# Mutating a nanobody against a bacterial histidine phosphatase family protein

The surface covered by this nanobody was made of helices, a stretch of strand and nearby loops, with exposed hydrophobic side chains lying among polar and charged ones. The target was a histidine phosphatase family protein from Pseudomonadota, possibly a single domain of it.

Target sequence: MKRLTLVRHAKSDWSLPGQADWDRPLNRRGQRDAPEMARRLRSRRLKPDAMLSSPAVRALTTATVMARELKLPAARLRQDERLYLASAEDMLAVIRELGGDARHLMLFGHNPGITDFANRLSAGEHIDNLPTCGVFTAAFDVDRWAEIDWGGGIEPEFDYPKNHT

Starting nanobody: QVQLVESGGGLVQPGGSLRLSCVDSRSSFEYQLLNWYRQAPGKERELVAALSQSGFTRYADSVKGRFTISRDNAKNTVYLQMRDLKPEDTAVYYCNLFNLLTQRRAPWGQGTQVTVSS

Co-folded model of the target and the binder:
Amino acid sequence: MKRLTLVRHAKSDWSLPGQADWDRPLNRRGQRDAPEMARRLRSRRLKPDAMLSSPAVRALTTATVMARELKLPAARLRQDERLYLASAEDMLAVIRELGGDARHLMLFGHNPGITDFANRLSAGEHIDNLPTCGVFTAAFDVDRWAEIDWGGGIEPEFDYPKNHT
Amino acid sequence: QVQLVESGGGLVQPGGSLRLSCVDSRSSFEYQLLNWYRQAPGKERELVAALSQSGFTRYADSVKGRFTISRDNAKNTVYLQMRDLKPEDTAVYYCNLFNLLTQRRAPWGQGTQVTVSS
Repeated sequence: MKRLTLVRHAKSDWSLPGQADWDRPLNRRGQRDAPEMARRLRSRRLKPDAMLSSPAVRALTTATVMARELKLPAARLRQDERLYLASAEDMLAVIRELGGDARHLMLFGHNPGITDFANRLSAGEHIDNLPTCGVFTAAFDVDRWAEIDWGGGIEPEFDYPKNHT
Repeated sequence: QVQLVESGGGLVQPGGSLRLSCVDSRSSFEYQLLNWYRQAPGKERELVAALSQSGFTRYADSVKGRFTISRDNAKNTVYLQMRDLKPEDTAVYYCNLFNLLTQRRAPWGQGTQVTVSS
């Protein structure tokens, strides 16, 4: 049994003119939401043991903050260029290649690809949009990450910062 | 006070090499992205290379295969090794630290001029 958690990076700051896209940091909302969403995962007693992140600053920051809240060692957070603005197909390929010995892998990425990926993995309800810092989790009845495939995600769960308003 | 001091720039011919250095008197790079930026006359400052705490490196497409970012923790120094230099690499080069936890960038240093000309 493998568990996958997808996270759309937290809300980023658009206020700095001339800043390159991949360099954009989190805004104040994103800095608040990232640790909160990690605390919700911890309260469910889930124990993610590896992270893969887009190298974009907003995704890496979200992953770094969440790794600290979940007490994940720095060596278990890895980056891959293919996750930057990745399609669903790119994300599946990276997970199959780099998932390794993880039992619960987190992947940090971007829309629209990450919403598309969540929907194509799940046998469950369609998600219109994974908002910033939205969290999608599903289990896969496989022994190796190379075996995950479309539609194989069981017991899907979806959470996001405003879900408790 | 945070003060980043860049050095190692100069005038070189096309195809030449330079090694830039950046010294930070503070003791820790924890949660810091270590970056090199450059700014050519009349252009915006652009990221050239980044090095994460875990050792992951990222390069601008224009410099991949020619530039290497590294660090020496004992000396609190970040390096940019530049090889196969081209006239398009002419710029002032800046190192900079970005704190992933606070989302704050260190103040910019003076930079070091690199000029590639025949």

All structures and binding changes described here were predicted by computer, and none was measured in the lab. Numbering is sequential along each chain and follows no antibody scheme.

In the starting model, the binder's CDR1 and CDR3 lay against the target's helical Val57, Leu60, Thr61, Thr64 and Arg68. CDR2 covered the target's Pro55, Gln79 and Glu81, while framework residues met its Trp22 and Asp23.

## 1. S52L

Set against the starting design, the S52L mutant was predicted to bind less well. Ser52, in CDR2, had only grazed the target's Gln79. Leucine reached the target's Leu60, but the salt bridge from binder Arg58 to target Glu81 disappeared. The extra bulk may have displaced CDR2, costing more than the hydrophobic contact returned.

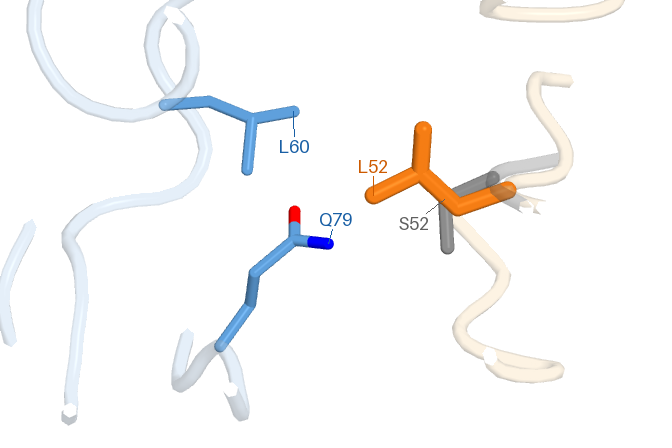
S52L beside the target's Leu60 and Gln79, with the old side chain gray, the new one orange and target residues blue. These views use one predicted model apiece and draw its polar contacts as dashes; the discussion ignores those that don't recur across predictions.

## 2. Y31W/L101Y

For predicted binding, Y31W/L101Y was harmful. In CDR1, Trp31 kept the tyrosine's contact with target Thr64 and added Arg68 and Ala74. In CDR3, Tyr101 retained target Arg68 and added Val65, and binder Phe56 picked up Glu81. However, the Arg58 salt bridge broke, binder Phe98 left target Pro25, and binder Leu100 left Thr61. The larger rings perhaps shifted the nanobody, though neither could be blamed individually.

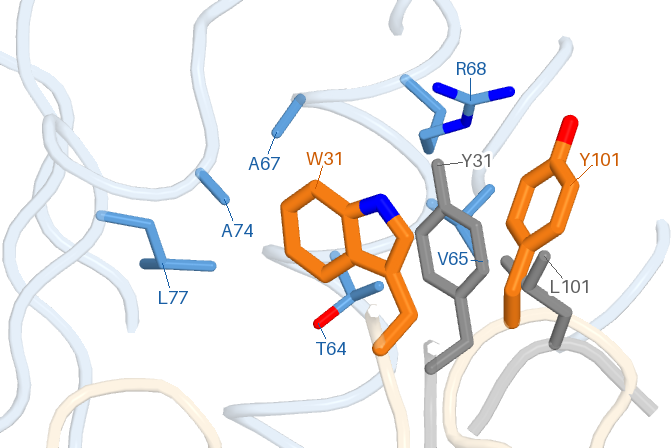
Y31W/L101Y with the target's Thr64, Val65, Arg68 and Ala74.

## 3. L100Q

In this model, L100Q appeared to leave the binder far worse at binding the target. Leu100, in CDR3, had rested on the target's Leu60, Thr61 and Thr64. With glutamine there, the nanobody could not be placed reliably, so no new contacts could be read. A leucine and threonine methyl groups offer a largely nonpolar seat, which probably suited an amide poorly.

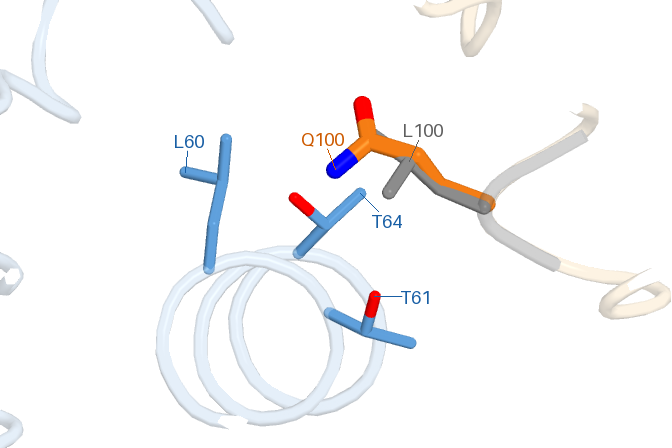
L100Q with the target's Leu60, Thr61 and Thr64.

## 4. F56Y

The F56Y mutant was indistinguishable from the starting design in predicted binding and was not kept. Either ring at this CDR2 position lay on the target's Pro55 and Gln79, so the hydroxyl seemed to be tolerated without adding much. A new salt bridge from binder Lys64 to target Glu81 brought no evident benefit.

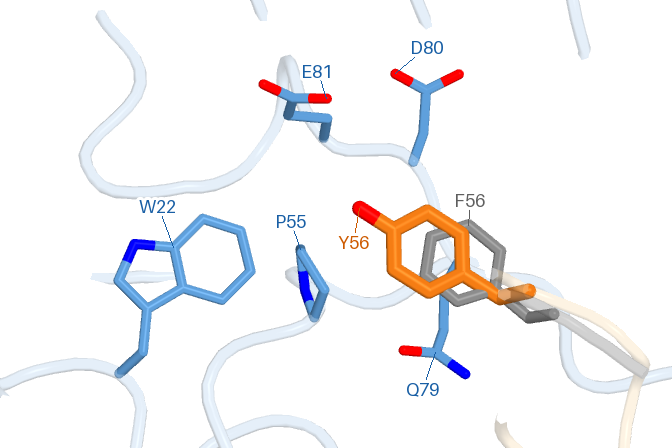
F56Y near the target's Pro55, Gln79 and Glu81.

## 5. S54N

S54N was beneficial for predicted binding and became the best design so far. Ser54, in CDR2, had made only glancing contact with the target's Ala74 and Leu77. Asparagine hydrogen-bonded to the backbone of Leu77, a strand residue. Its longer side chain presumably reached a main-chain partner that serine could not.

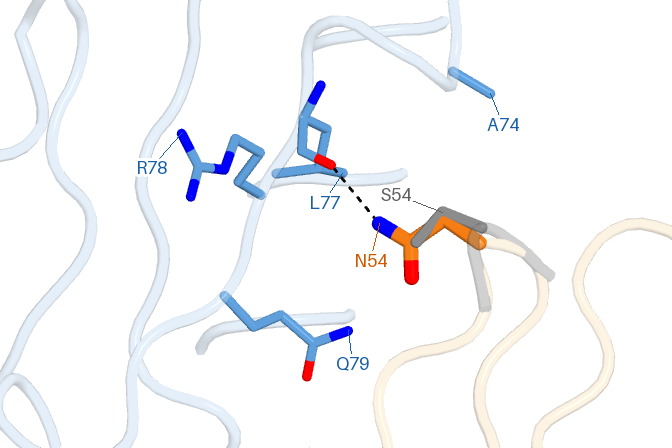
S54N with the target's Ala74, Leu77 and Gln79.

## 6. R58Y

Added to the S54N design, R58Y appeared to leave modelled binding no better or worse, and it was not retained. In that background, CDR2's Arg58 lay against the target's Trp22 without its earlier salt bridge, and tyrosine made the same contact. Both side chains can present a flat face to an indole, which may have mattered more than charge.

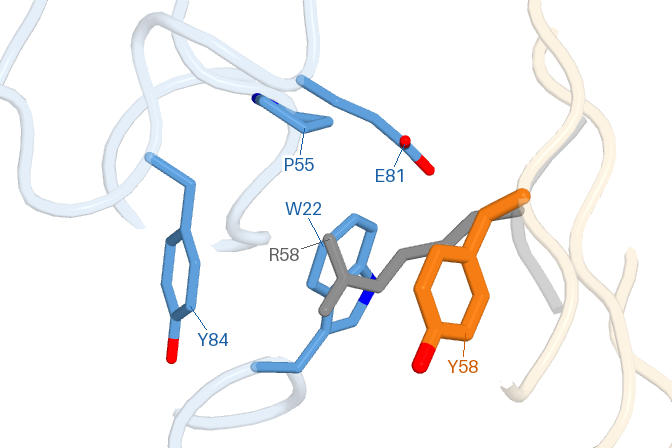
R58Y beside the target's Trp22, Pro55 and Glu81.

## 7. R105M

Compared with the best design so far, the R105M mutant was inferior in predicted binding. Arg105, in CDR3, had formed a salt bridge with the target's Asp23, whereas methionine found no stable partner. Binder Arg58 took up the aspartate, but framework Tyr37 lost its hydrogen bond to it, and framework Leu47 came away from target Trp22. The charge at 105 seemed to help organize this whole corner.

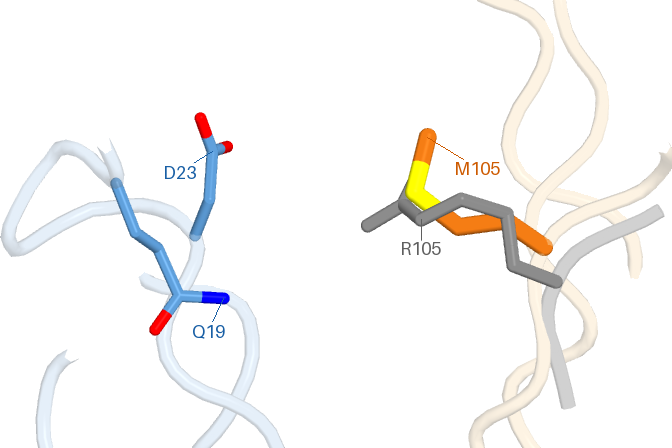
R105M near the target's Gln19 and Asp23.

## 8. F56Y/L101P

F56Y/L101P was detrimental to computed binding. Tyr56 kept the target's Pro55 and Gln79 but lost Glu81, while Pro101 kept Arg68 and traded Val65 for Thr64. Binder Tyr31 gained target Arg68 and binder Gln103 gained Pro25, but the Tyr37 hydrogen bond to Asp23 and the Phe98 contact with Pro25 were lost. Since F56Y had been neutral in the starting design, proline was the likelier cause, perhaps by constraining the CDR3 backbone.

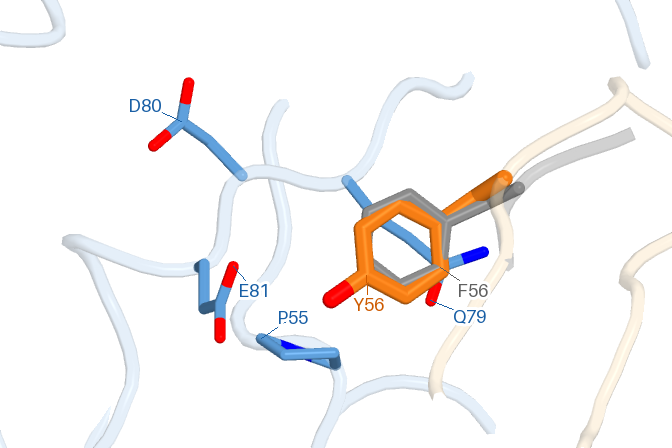
F56Y with the target's Pro55, Gln79 and Glu81.

## 9. F56N/R58K

In the model, F56N/R58K left the nanobody a poorer binder than the S54N design. Asn56 touched the target's Gln79 and hydrogen-bonded to its backbone, but gave up Pro55 and Glu81, which Lys58 now contacted along with Trp22. Binder Asn54 also gained a bond to the target's Ala74 backbone, and binder Leu100 gained contact with Thr64. The added bonds may not have repaid the loss of the ring, though the lysine could also have contributed.

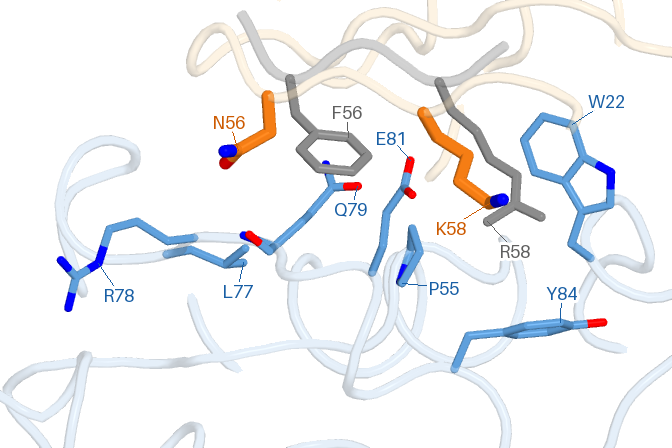
F56N/R58K with the target's Trp22, Pro55, Gln79 and Glu81.

## 10. A50S/F56L

Against the best design so far, A50S/F56L was predicted to bind far more weakly. Ala50, in CDR2, had touched the target's Trp22, and serine did not hold that contact. Leu56 kept target Gln79 but lost Pro55 and Glu81. Both mutations thinned the packing around the tryptophan and proline, a plausible explanation that could not be apportioned between them.

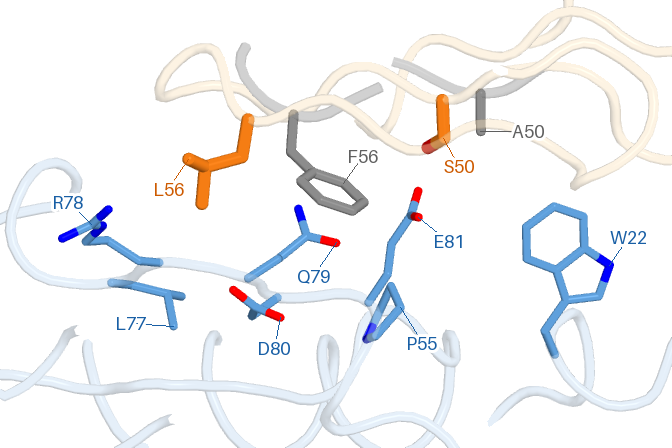
A50S/F56L with the target's Trp22, Pro55, Gln79 and Glu81.

## 11. Q103G

Q103G benefited predicted binding and was carried forward with S54N. Gln103, in CDR3, had lain against the target's Leu26, Gln31 and Thr61, hydrogen-bonding to the Leu26 backbone and to Thr61. Glycine merely brushed Gln31, yet binder Leu100 and Leu101 both gained contact with target Thr64. Removing the side chain may have let the loop settle against the helix, outweighing the lost bonds.

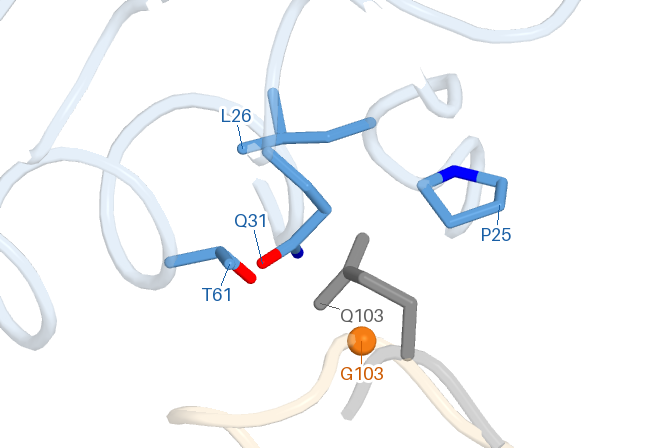
Q103G with the target's Leu26, Gln31 and Thr61.

## 12. L34M/Q53Y

With L34M/Q53Y, the nanobody appeared better at binding in the model, and both mutations joined the best design so far. Neither leucine nor methionine at CDR1 position 34 made a steady contact with the target. In CDR2, Gln53 had scarcely reached target Ala74, whereas tyrosine lay on Thr64, and neighbouring Asn54 now packed against Ala74. The ring offered the more direct explanation, but an internal effect of Met34 could not be excluded.

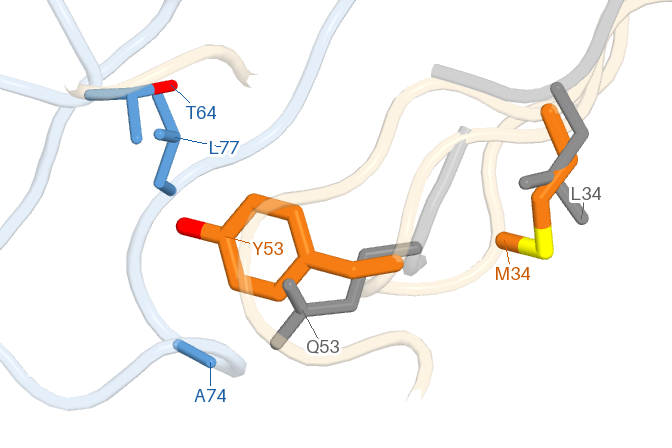
L34M/Q53Y with the target's Thr64, Ala74 and Leu77.

## 13. G103T

Measured against that new best design in the model, the G103T mutant was inferior in predicted binding. Threonine packed against and hydrogen-bonded to the target's Gln31, which glycine had hardly touched. Like glutamine before it, it made more contact than glycine and fared worse, suggesting that CDR3 needed room or backbone freedom here.

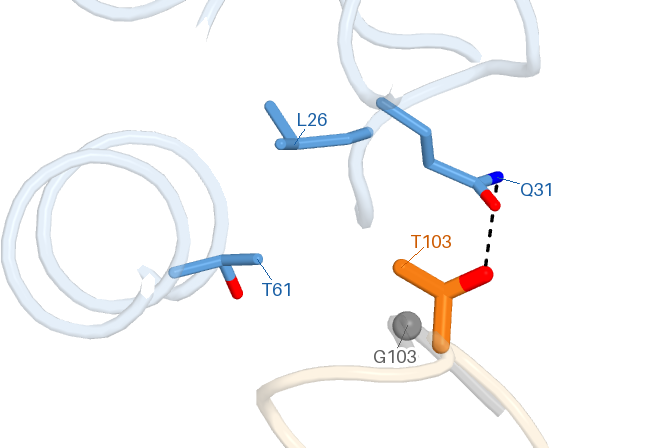
G103T with the target's Leu26, Gln31 and Thr61.

## 14. L33V/L100Y

For predicted binding, L33V/L100Y was severely harmful. Leu33, in CDR1, had by now only skimmed the target's Val57, while Leu100 sat on Leu60 and Thr64. The mutant gave no trustworthy arrangement of the complex. Given L100Q, I suspected that position 100 needed both the shape and the nonpolar character of leucine, but the valine's part was not isolated.

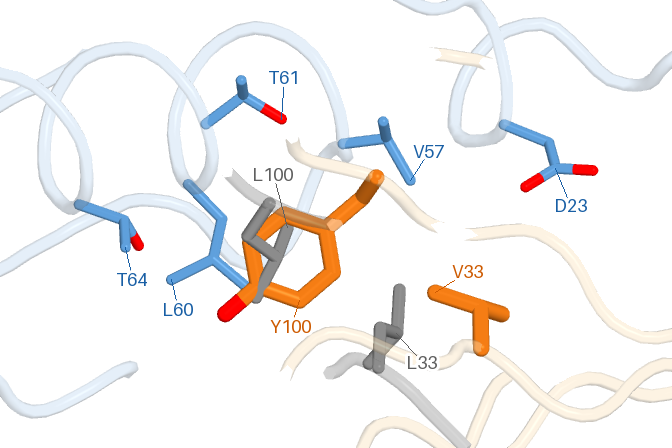
L33V/L100Y with the target's Val57, Leu60 and Thr64.

## 15. L101I

L101I appeared to leave modelled binding about where it was, so leucine stayed. Both isomers packed on the target's Thr64, Val65 and Arg68, and the Ile101 backbone added a hydrogen bond to target Gln31. Binder Tyr31 and Arg58 also gained contact with target Arg68 and Glu81, respectively, to no clear advantage. Either branched aliphatic side chain seemed adequate for this stretch of helix.

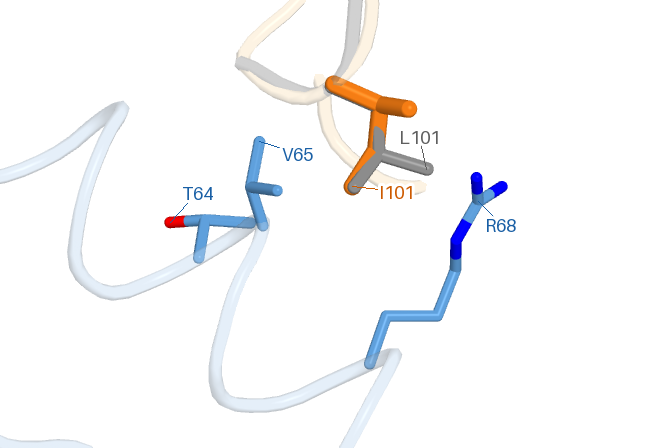
L101I against the target's Thr64, Val65 and Arg68.

## 16. N54G/T57R

The N54G/T57R mutant fell below the best design so far in predicted binding. Asn54 had packed on the target's Ala74 and hydrogen-bonded to the backbones of Ala74 and Leu77, and glycine kept none of this. Neither threonine nor arginine at CDR2 position 57 engaged the target steadily. Losing the amide was the probable cause, consistent with S54N, although the arginine was not tested alone.

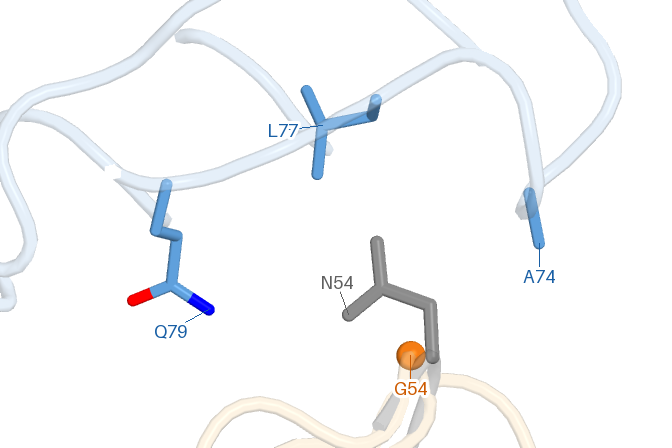
N54G with the target's Ala74, Leu77 and Gln79.

## The final design and what the target wants

The best design overall came from mutant 12 and carried L34M/Q53Y/S54N/Q103G. It was predicted to bind far better than the starting nanobody, with a confidently modelled interface.

Final nanobody: QVQLVESGGGLVQPGGSLRLSCVDSRSSFEYQLMNWYRQAPGKERELVAALSYNGFTRYADSVKGRFTISRDNAKNTVYLQMRDLKPEDTAVYYCNLFNLLTGRRAPWGQGTQVTVSS

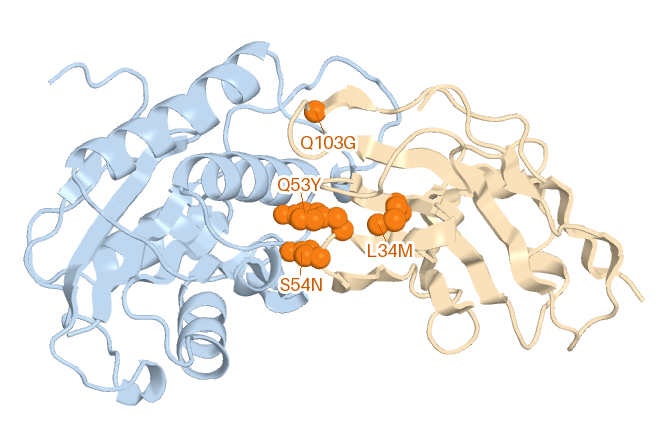
The final complex, with the target pale blue, the binder pale orange and the side chains that differ from the start shown as orange spheres.

The predictions favored nonpolar and aromatic packing along the target's helical face. This meant binder Leu100 on Leu60 and Thr64, leucine or isoleucine at 101 on Thr64, Val65 and Arg68, and Phe98 on Pro25 and Val57. Binder Tyr31 and Tyr53 also covered Thr64, although Tyr53 was only tested together with Met34. Glycine was preferred at 103.

Toward the target's strand, they favored Asn54 for its bonds to the Ala74 and Leu77 backbones, a small Ser52 that finally hydrogen-bonded to Gln79, and an aromatic ring at 56 over Pro55 and Gln79. The target's Trp22 accepted arginine or tyrosine at 58, and its Asp23 was best served with binder Tyr37 and Arg105 in place.

The predictions argued against glutamine at 100, leucine at 52, glutamine or threonine at 103, and losing the charge at 105. Less certainly, because the mutations came in pairs, they disfavored tyrosine at 100, proline at 101, larger rings at 31 and 101, and removing the ring at 56. Extra contacts alone were a poor guide to predicted binding on this surface.